# Fitting an antibody to an acidic surface with hydrophobic patches

How can a binder bury greasy side chains without stranding the charges beside them? That is the problem on this Immunity protein 35 domain-containing protein from Pseudonocardiaceae, where valines and leucines lie among aspartates and glutamates.

The target sequence: MTDDTSNDTSNDISDLKAAEFVKAQAPRLFAAIVTKLGEDASTIIGWGMEFKDSTAYMVSADGRNQYFLAEAENALMYIRSGPDVVPDIVWVSPVSGEAEVDA

The starting antibody Fv: VH: QVQLVESGGGLIQPGGSLRLSCAASGFTFKDYRMSWVRQAPGKGLEWVSVIVSSFYALYADSVKGRFTISRDNSKNTLYLQMNSLRAEDTAVYYCARQKLLFSPFDYWGQGTLVTVSS VL: QSALTQPPSASGSPGQSVTISCTGTSSDVGGYGYVSWYQQHPGKAPKLMIYEDSKRPSGVPDRFSGSKSGNTASLTVSGLQAEDEADYYCSSLDRSKFQMVFGGGTKLTVL

Modelled complex:
Amino acid sequence: MTDDTSNDTSNDISDLKAAEFVKAQAPRLFAAIVTKLGEDASTIIGWGMEFKDSTAYMVSADGRNQYFLAEAENALMYIRSGPDVVPDIVWVSPVSGEAEVDA
Amino acid sequence: QVQLVESGGGLIQPGGSLRLSCAASGFTFKDYRMSWVRQAPGKGLEWVSVIVSSFYALYADSVKGRFTISRDNSKNTLYLQMNSLRAEDTAVYYCARQKLLFSPFDYWGQGTLVTVSS
Amino acid sequence: QSALTQPPSASGSPGQSVTISCTGTSSDVGGYGYVSWYQQHPGKAPKLMIYEDSKRPSGVPDRFSGSKSGNTASLTVSGLQAEDEADYYCSSLDRSKFQMVFGGGTKLTVL
């Protein structure tokens, strides 16, 4: 949309409403991480998205493997490597429209 | 508002078993890590266990092999199965919420008392 | 024994400031570790007062402040009020074991 005066105002409003609609429908982005015993930093081993039906898709951080998951937390089945490694799922943002209660 | 309500405490003999429950409401339960923290009468706080999912949980050394943490996300409920109970397990047991594994305990229940005594 | 060392008691008069220490190691309080602080009134559950060394949750008054230097974290309660009389616990992750640990607690008395 080129910038224009009053004639394009409705198009600008439509584009804003479409963007808001897409944002409200977006899956939730997450990372699968590991932390090794005695280390201070975590490693991202996969990126995924959770859909509204709770199913998820994840790709390994190197892009070589894909995972179709019944739920996002099933990713933990694929990233546990032993007793010295702690896996977790980290959500980048909350599900759109859902109230979150934080400390 | 976030609420956590523990139940299942009581008096049990050494060697017995007990299952604690924690009913959660006011937040998306499946997105949070959940811990049990206990406090012996007149003593300080002791972390017991944390659950990430049905696939991953961690335990304090004092309870490994005797206690099992679990959760049912469809019922918004956290559990602690306590087996082979000992007198030193006597405590008020709190459930507590964490945003990420090892995050601070941002909300706590009011606790349920477990007494292990002959 | 508690993994983190706190004084067993502290006291102050209304309107004064009191600081409670929490000393650990480079594997918990120190290094990249984060410390949280909990207030517990008698017969009540703990309440989170400070997280990530110095941050306050919504609803905690700014007269509660936290800091950390080396392996020692501190909770400072300024402008003491009668309701601040409670037990205070620090907590951190022991990164050598992947276990959350608490201090032994400090009973704060308002005189």

All structures and binding changes here are computed, and none has been checked by experiment. H: and L: mark the antibody's heavy and light chains, each numbered sequentially, and unprefixed residues belong to the target. Each step makes substitutions in the template, the best design so far.

## The strand and the helix

Suppose we change both H:Leu100 and H:Phe102 to Ser in CDR-H3. Is that an upgrade? No, a predicted downgrade, so the template stays. The originals rest on Val90 and Val86, while the variant has no reliable pose. Small, polar serines probably cover these valines poorly.

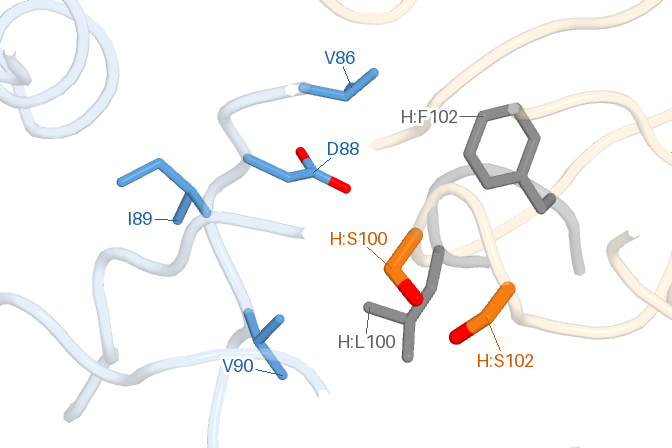
H:Leu100 to Ser and H:Phe102 to Ser near Val86 and Val90, with old side chains gray, new ones orange and target residues blue. These views use one predicted model apiece and draw its polar contacts as dashes; the text follows the consensus of the predictions, so the two can differ.

If we change H:Tyr32 to Val and H:Phe55 to Tyr, does binding suffer? No, predicted binding improves, and this becomes the template. H:Tyr55 keeps the ring against Asn74 and Met77 in the helix and adds a hydrogen bond to Asn74. H:Val32 gives up a faint touch on Asp102. Either substitution could be responsible.

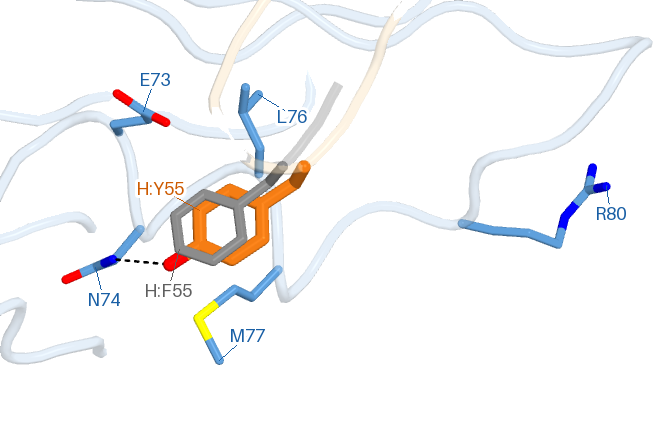
H:Phe55 to Tyr beside Glu73, Asn74, Leu76 and Met77.

## The edges of the interface

Would H:Lys99 to Asn with L:Tyr51 to Arg make binding worse or better? Neither, by prediction, so the template stands. H:Asn99 trades a brush with Glu100 for a hydrogen bond to Glu98, and L:Arg51 trades packing on Val101 for a salt bridge to Glu100. This end of the target may be too mobile to reward such contacts.

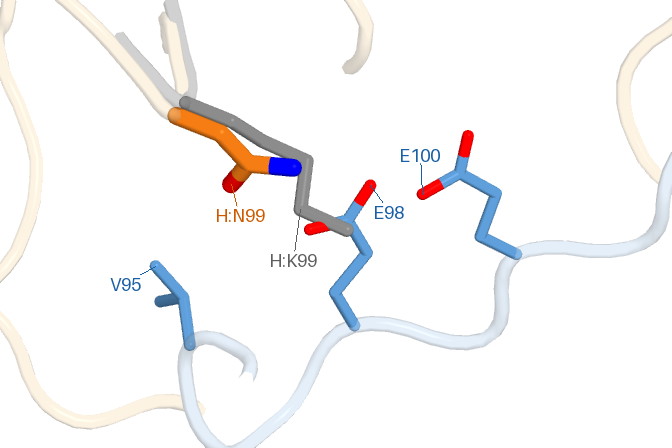
H:Lys99 to Asn near Val95, Glu98 and Glu100.

Is H:Phe27 to Leu with L:Leu93 to Tyr expected to increase affinity? Yes, and both are carried forward. Neither residue at H:27 holds the target, and L:Tyr93 only grazes Thr35. Elsewhere, H:Arg71 gains a salt bridge to Glu73, H:Leu100 settles on Val90 and L:Arg95 meets Gly38, so the benefit may be indirect.

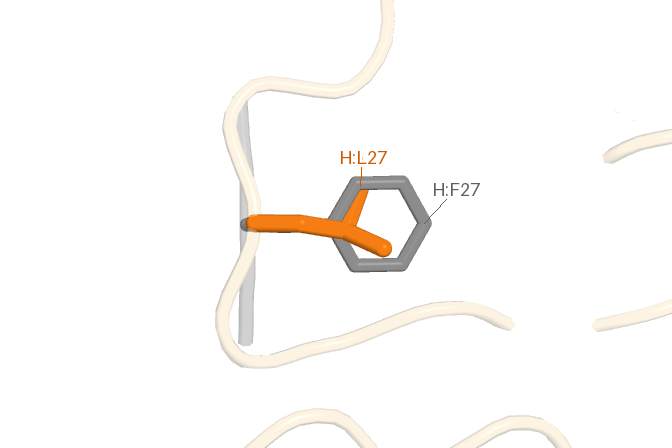
H:Phe27 to Leu, with no target residue near enough to draw.

## Around Val86 and the Asp40 loop

Should we prioritize H:Tyr56 to Arg with H:Lys99 to Gln? No, predicted binding falls steeply, and we keep the template. H:Tyr56 lies on Val86 and Pro87 and hydrogen-bonds to the Val85 backbone, while H:Lys99 now bonds to the Val101 backbone. The variant finds no dependable pose, and this step cannot tell us which substitution is responsible.

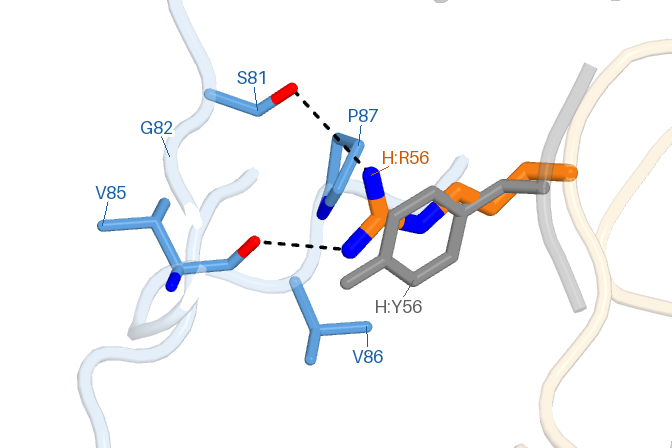
H:Tyr56 to Arg near Ser81, Val85, Val86 and Pro87.

Suppose we swap in L:Arg95 to Phe and L:Phe98 to Met in CDR-L3. An upgrade? No, a large computed downgrade, which we drop. L:Arg95 forms a salt bridge with Asp40, and L:Phe98 nestles between the Thr35–Leu37 and Asp84–Val86 stretches. Removing both the charge and the flat ring plausibly explains why the variant's placement is uncertain.

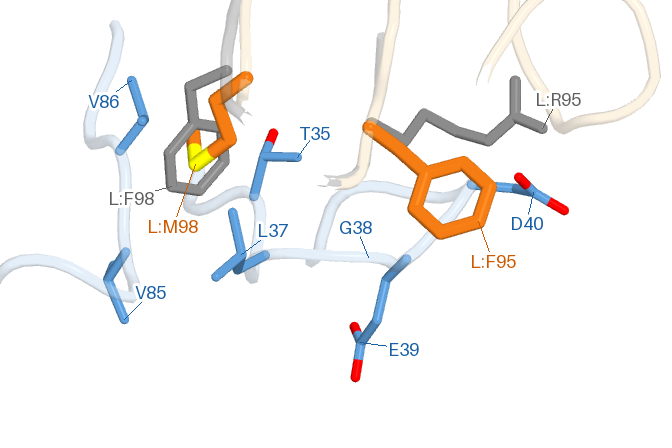
L:Arg95 to Phe and L:Phe98 to Met, overlaid on the template's pose near Thr35, Leu37, Asp40 and Val86.

If H:Leu101 goes to Tyr and L:Tyr51 to Trp, does binding suffer? Yes, heavily in the prediction, so neither stays. H:Tyr101 lies against Val86 where the leucine met Asp88, and L:Trp51 rests on Asp102 instead of skimming Ala103. Extra bulk may be awkward, but the contacts do not explain so large a loss.

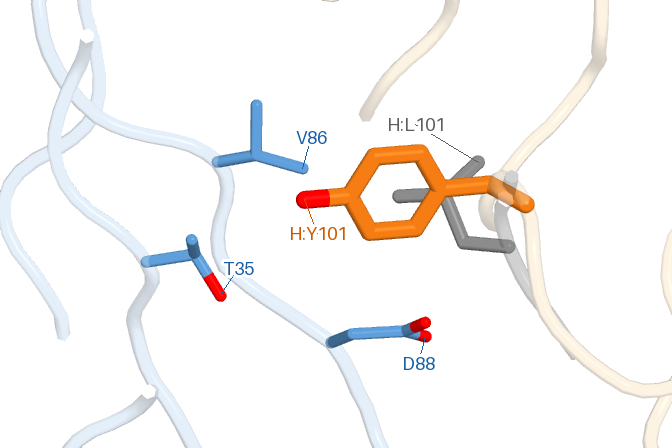
H:Leu101 to Tyr near Thr35, Val86 and Asp88.

Would H:Tyr56 to Arg, now with L:Gly31 to Arg, make binding worse or better? Better, by prediction, giving a new template. H:Arg56 keeps the Val85 and Val86 contacts, leaves Pro87, and adds hydrogen bonds to Ser81 and the Gly82 backbone. Its long stem and hydrogen-donating tip seem suited to this loop. L:Arg31 makes no lasting contact, though its charge may help near an acidic target. The earlier loss with H:Arg56 evidently depended on its partner substitution.

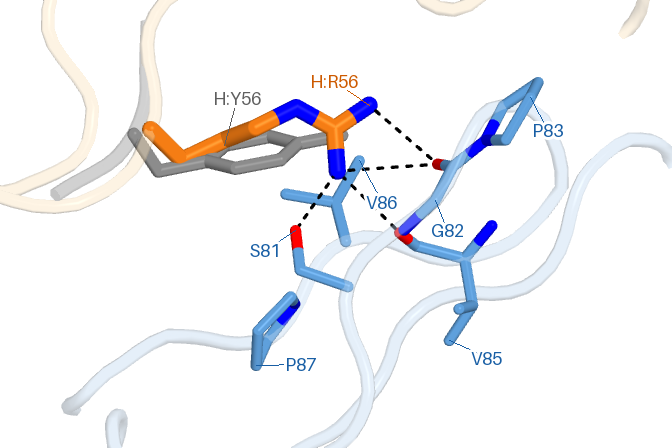
H:Tyr56 to Arg beside Ser81, Gly82, Val85 and Val86.

Is L:Lys97 to Glu with L:Phe98 to Tyr expected to raise affinity? No, a sharp decrease is expected, and the template remains. L:Lys97 only brushes Leu37, whereas L:Phe98 is well enclosed. No clear pose emerges. A buried hydroxyl could be costly, as could another negative charge facing this target.

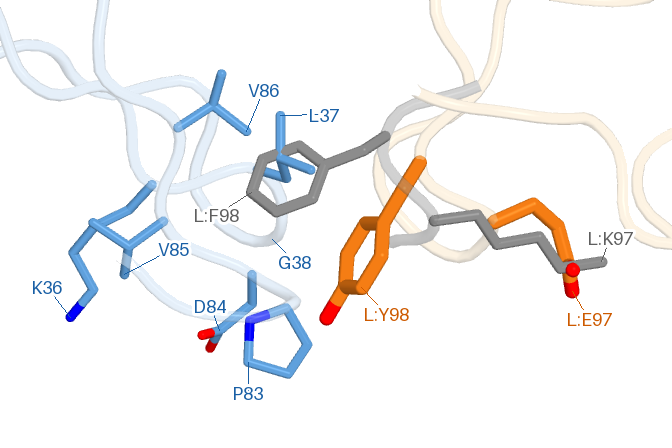
L:Lys97 to Glu and L:Phe98 to Tyr near Leu37, Asp84 and Val86.

Should we prioritize H:Arg56 to Lys with L:Arg95 to Tyr? No, modelled binding drops far, so we pass. The variant cannot be placed with confidence. Lysine probably cannot match the spread of hydrogen bonds from H:Arg56, and tyrosine cannot replace the L:Arg95 salt bridge to Asp40.

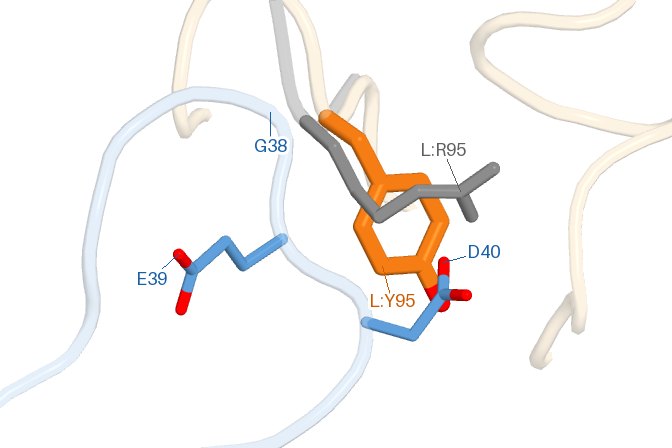
L:Arg95 to Tyr, overlaid on the template's pose near Gly38, Glu39 and Asp40.

## The helix face and the Asp88 strand

Suppose we return H:Tyr55 to Phe and change H:Lys99 to Arg. An upgrade? More of a wash in the prediction, leaving the template unchanged. H:Phe55 loses the Asn74 hydrogen bond but still covers Glu73, Leu76 and Met77, while H:99 shifts a faint touch from Asp102 to Val95. The ring seems to matter more than its hydroxyl.

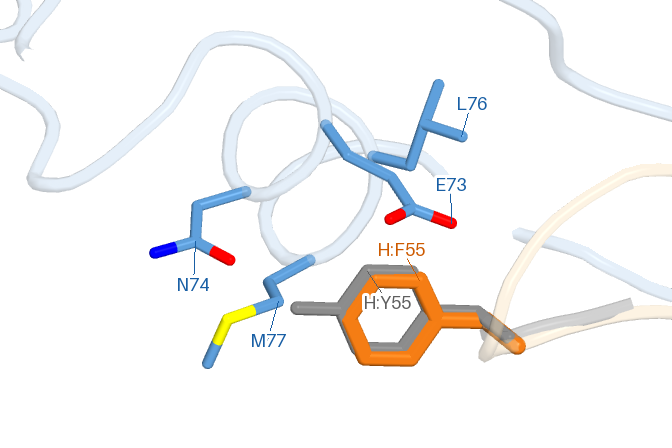
H:Tyr55 to Phe beside Glu73, Asn74, Leu76 and Met77.

If we change H:Arg97 to Asn and H:Leu100 to Arg, does binding suffer? Yes, greatly by computation, and we discard both. H:Arg100 still lies on Val90 but brings a charge to a hydrophobic spot. Neither residue at H:97 grips the target, though the arginine may support CDR-H3. Elsewhere, H:Val52 leaves Val86 and Asp88, and H:Ser54 loses a hydrogen bond to Glu73.

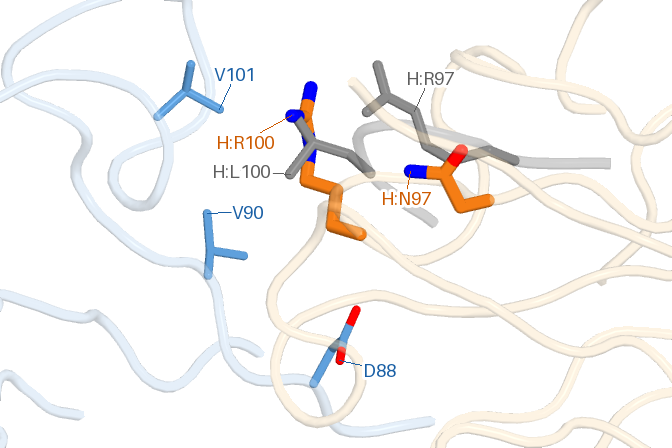
H:Arg97 to Asn and H:Leu100 to Arg near Asp88, Val90 and Val101.

Would H:Ser53 to Thr with L:Tyr93 to Trp make binding worse or better? Much worse, by prediction, so the template holds. H:Thr53 adds Leu76 to its Glu73 contact, while L:Trp93 loses the slight touch on Thr35. Hydrogen bonds from H:Arg56 to Ser81 and L:Arg95 to Gly38 disappear, suggesting that added bulk displaces the neighbouring loops.

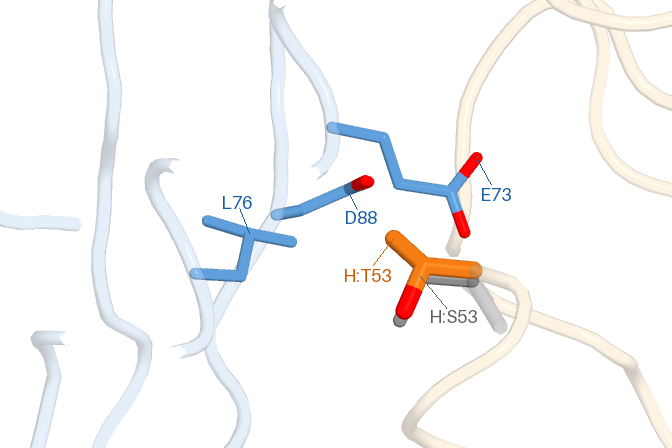
H:Ser53 to Thr near Glu73, Leu76 and Asp88.

## Around Arg28

Is H:Asp31 to Glu with H:Arg33 to Gln expected to increase affinity? No, a large decrease is expected, and neither is kept. In the template, H:Asp31 pairs with Arg28, while H:Arg33 pairs with Asp88 and hydrogen-bonds to the Ile89 backbone. The variant has no settled pose. Glutamine lacks the charge, and glutamate may overreach.

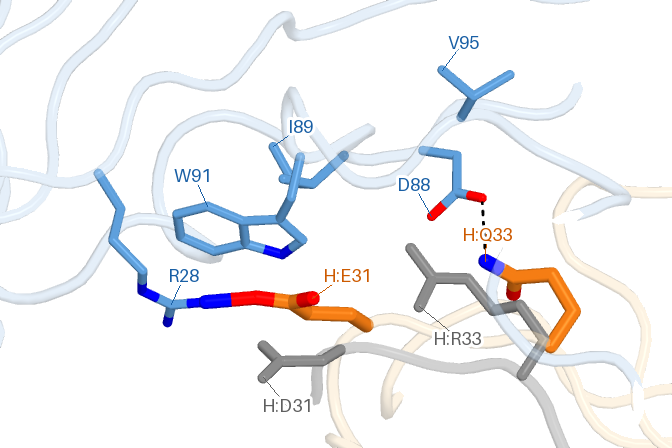
H:Asp31 to Glu and H:Arg33 to Gln near Arg28, Asp88 and Ile89.

Should we prioritize H:Asp31 to Gly with H:Leu101 to Val? No, predicted binding plunges, and the template stays. Again the pose is uncertain. Glycine cannot form the Arg28 salt bridge, which looks the likelier cause because H:Leu101 only skims Val86 and Asp88, though valine could also reshape CDR-H3.

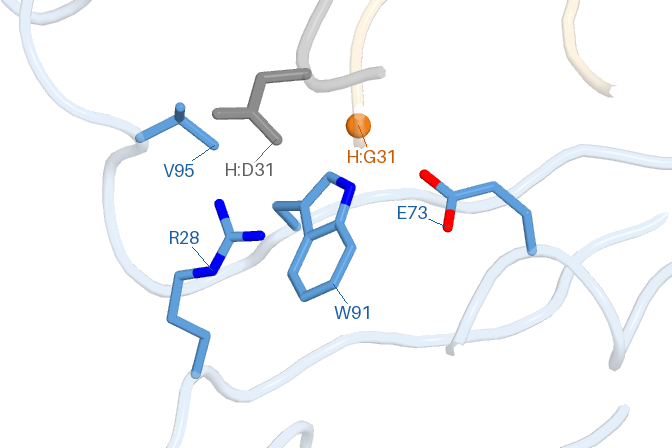
H:Asp31 to Gly near Arg28 and Trp91.

## The whole interface

The best design carries H:Phe27 to Leu, H:Tyr32 to Val, H:Phe55 to Tyr, H:Tyr56 to Arg, L:Gly31 to Arg and L:Leu93 to Tyr. It is predicted to bind far better than the start, with a confidently modelled interface.

Its sequence: VH: QVQLVESGGGLIQPGGSLRLSCAASGLTFKDVRMSWVRQAPGKGLEWVSVIVSSYRALYADSVKGRFTISRDNSKNTLYLQMNSLRAEDTAVYYCARQKLLFSPFDYWGQGTLVTVSS VL: QSALTQPPSASGSPGQSVTISCTGTSSDVGRYGYVSWYQQHPGKAPKLMIYEDSKRPSGVPDRFSGSKSGNTASLTVSGLQAEDEADYYCSSYDRSKFQMVFGGGTKLTVL

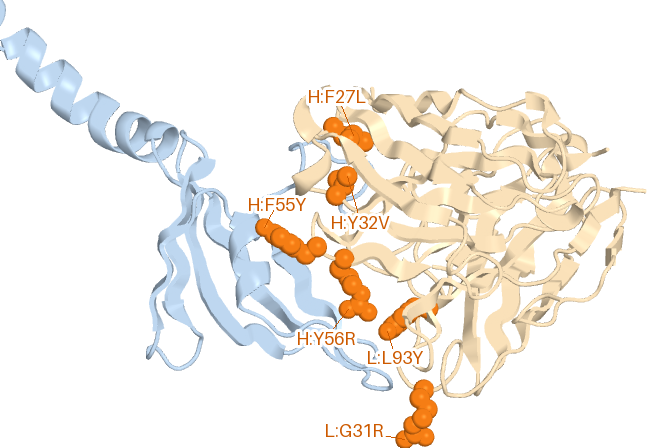
The final complex, with the target pale blue, the binder pale orange and side chains changed from the start as orange spheres.

So what does this target want? Substitutions came in pairs, so each preference is an inference. The predictions favor matched charges: H:Asp31 for Arg28, H:Arg33 for Asp88, H:Arg71 for Glu73 and L:Arg95 for Asp40. They favor hydrophobic cover from L:Phe98 between Leu37 and Val86, H:Leu100 on Val90, and either Tyr or Phe at H:55 on the helix. H:Arg56 suits the hydrogen-bond acceptors of the Ser81 loop.

They argue against removing those charges, putting polar groups on the hydrophobic patches, and adding bulk at H:53 or H:101. New polar contacts to Glu98 and Glu100 bring no predicted gain.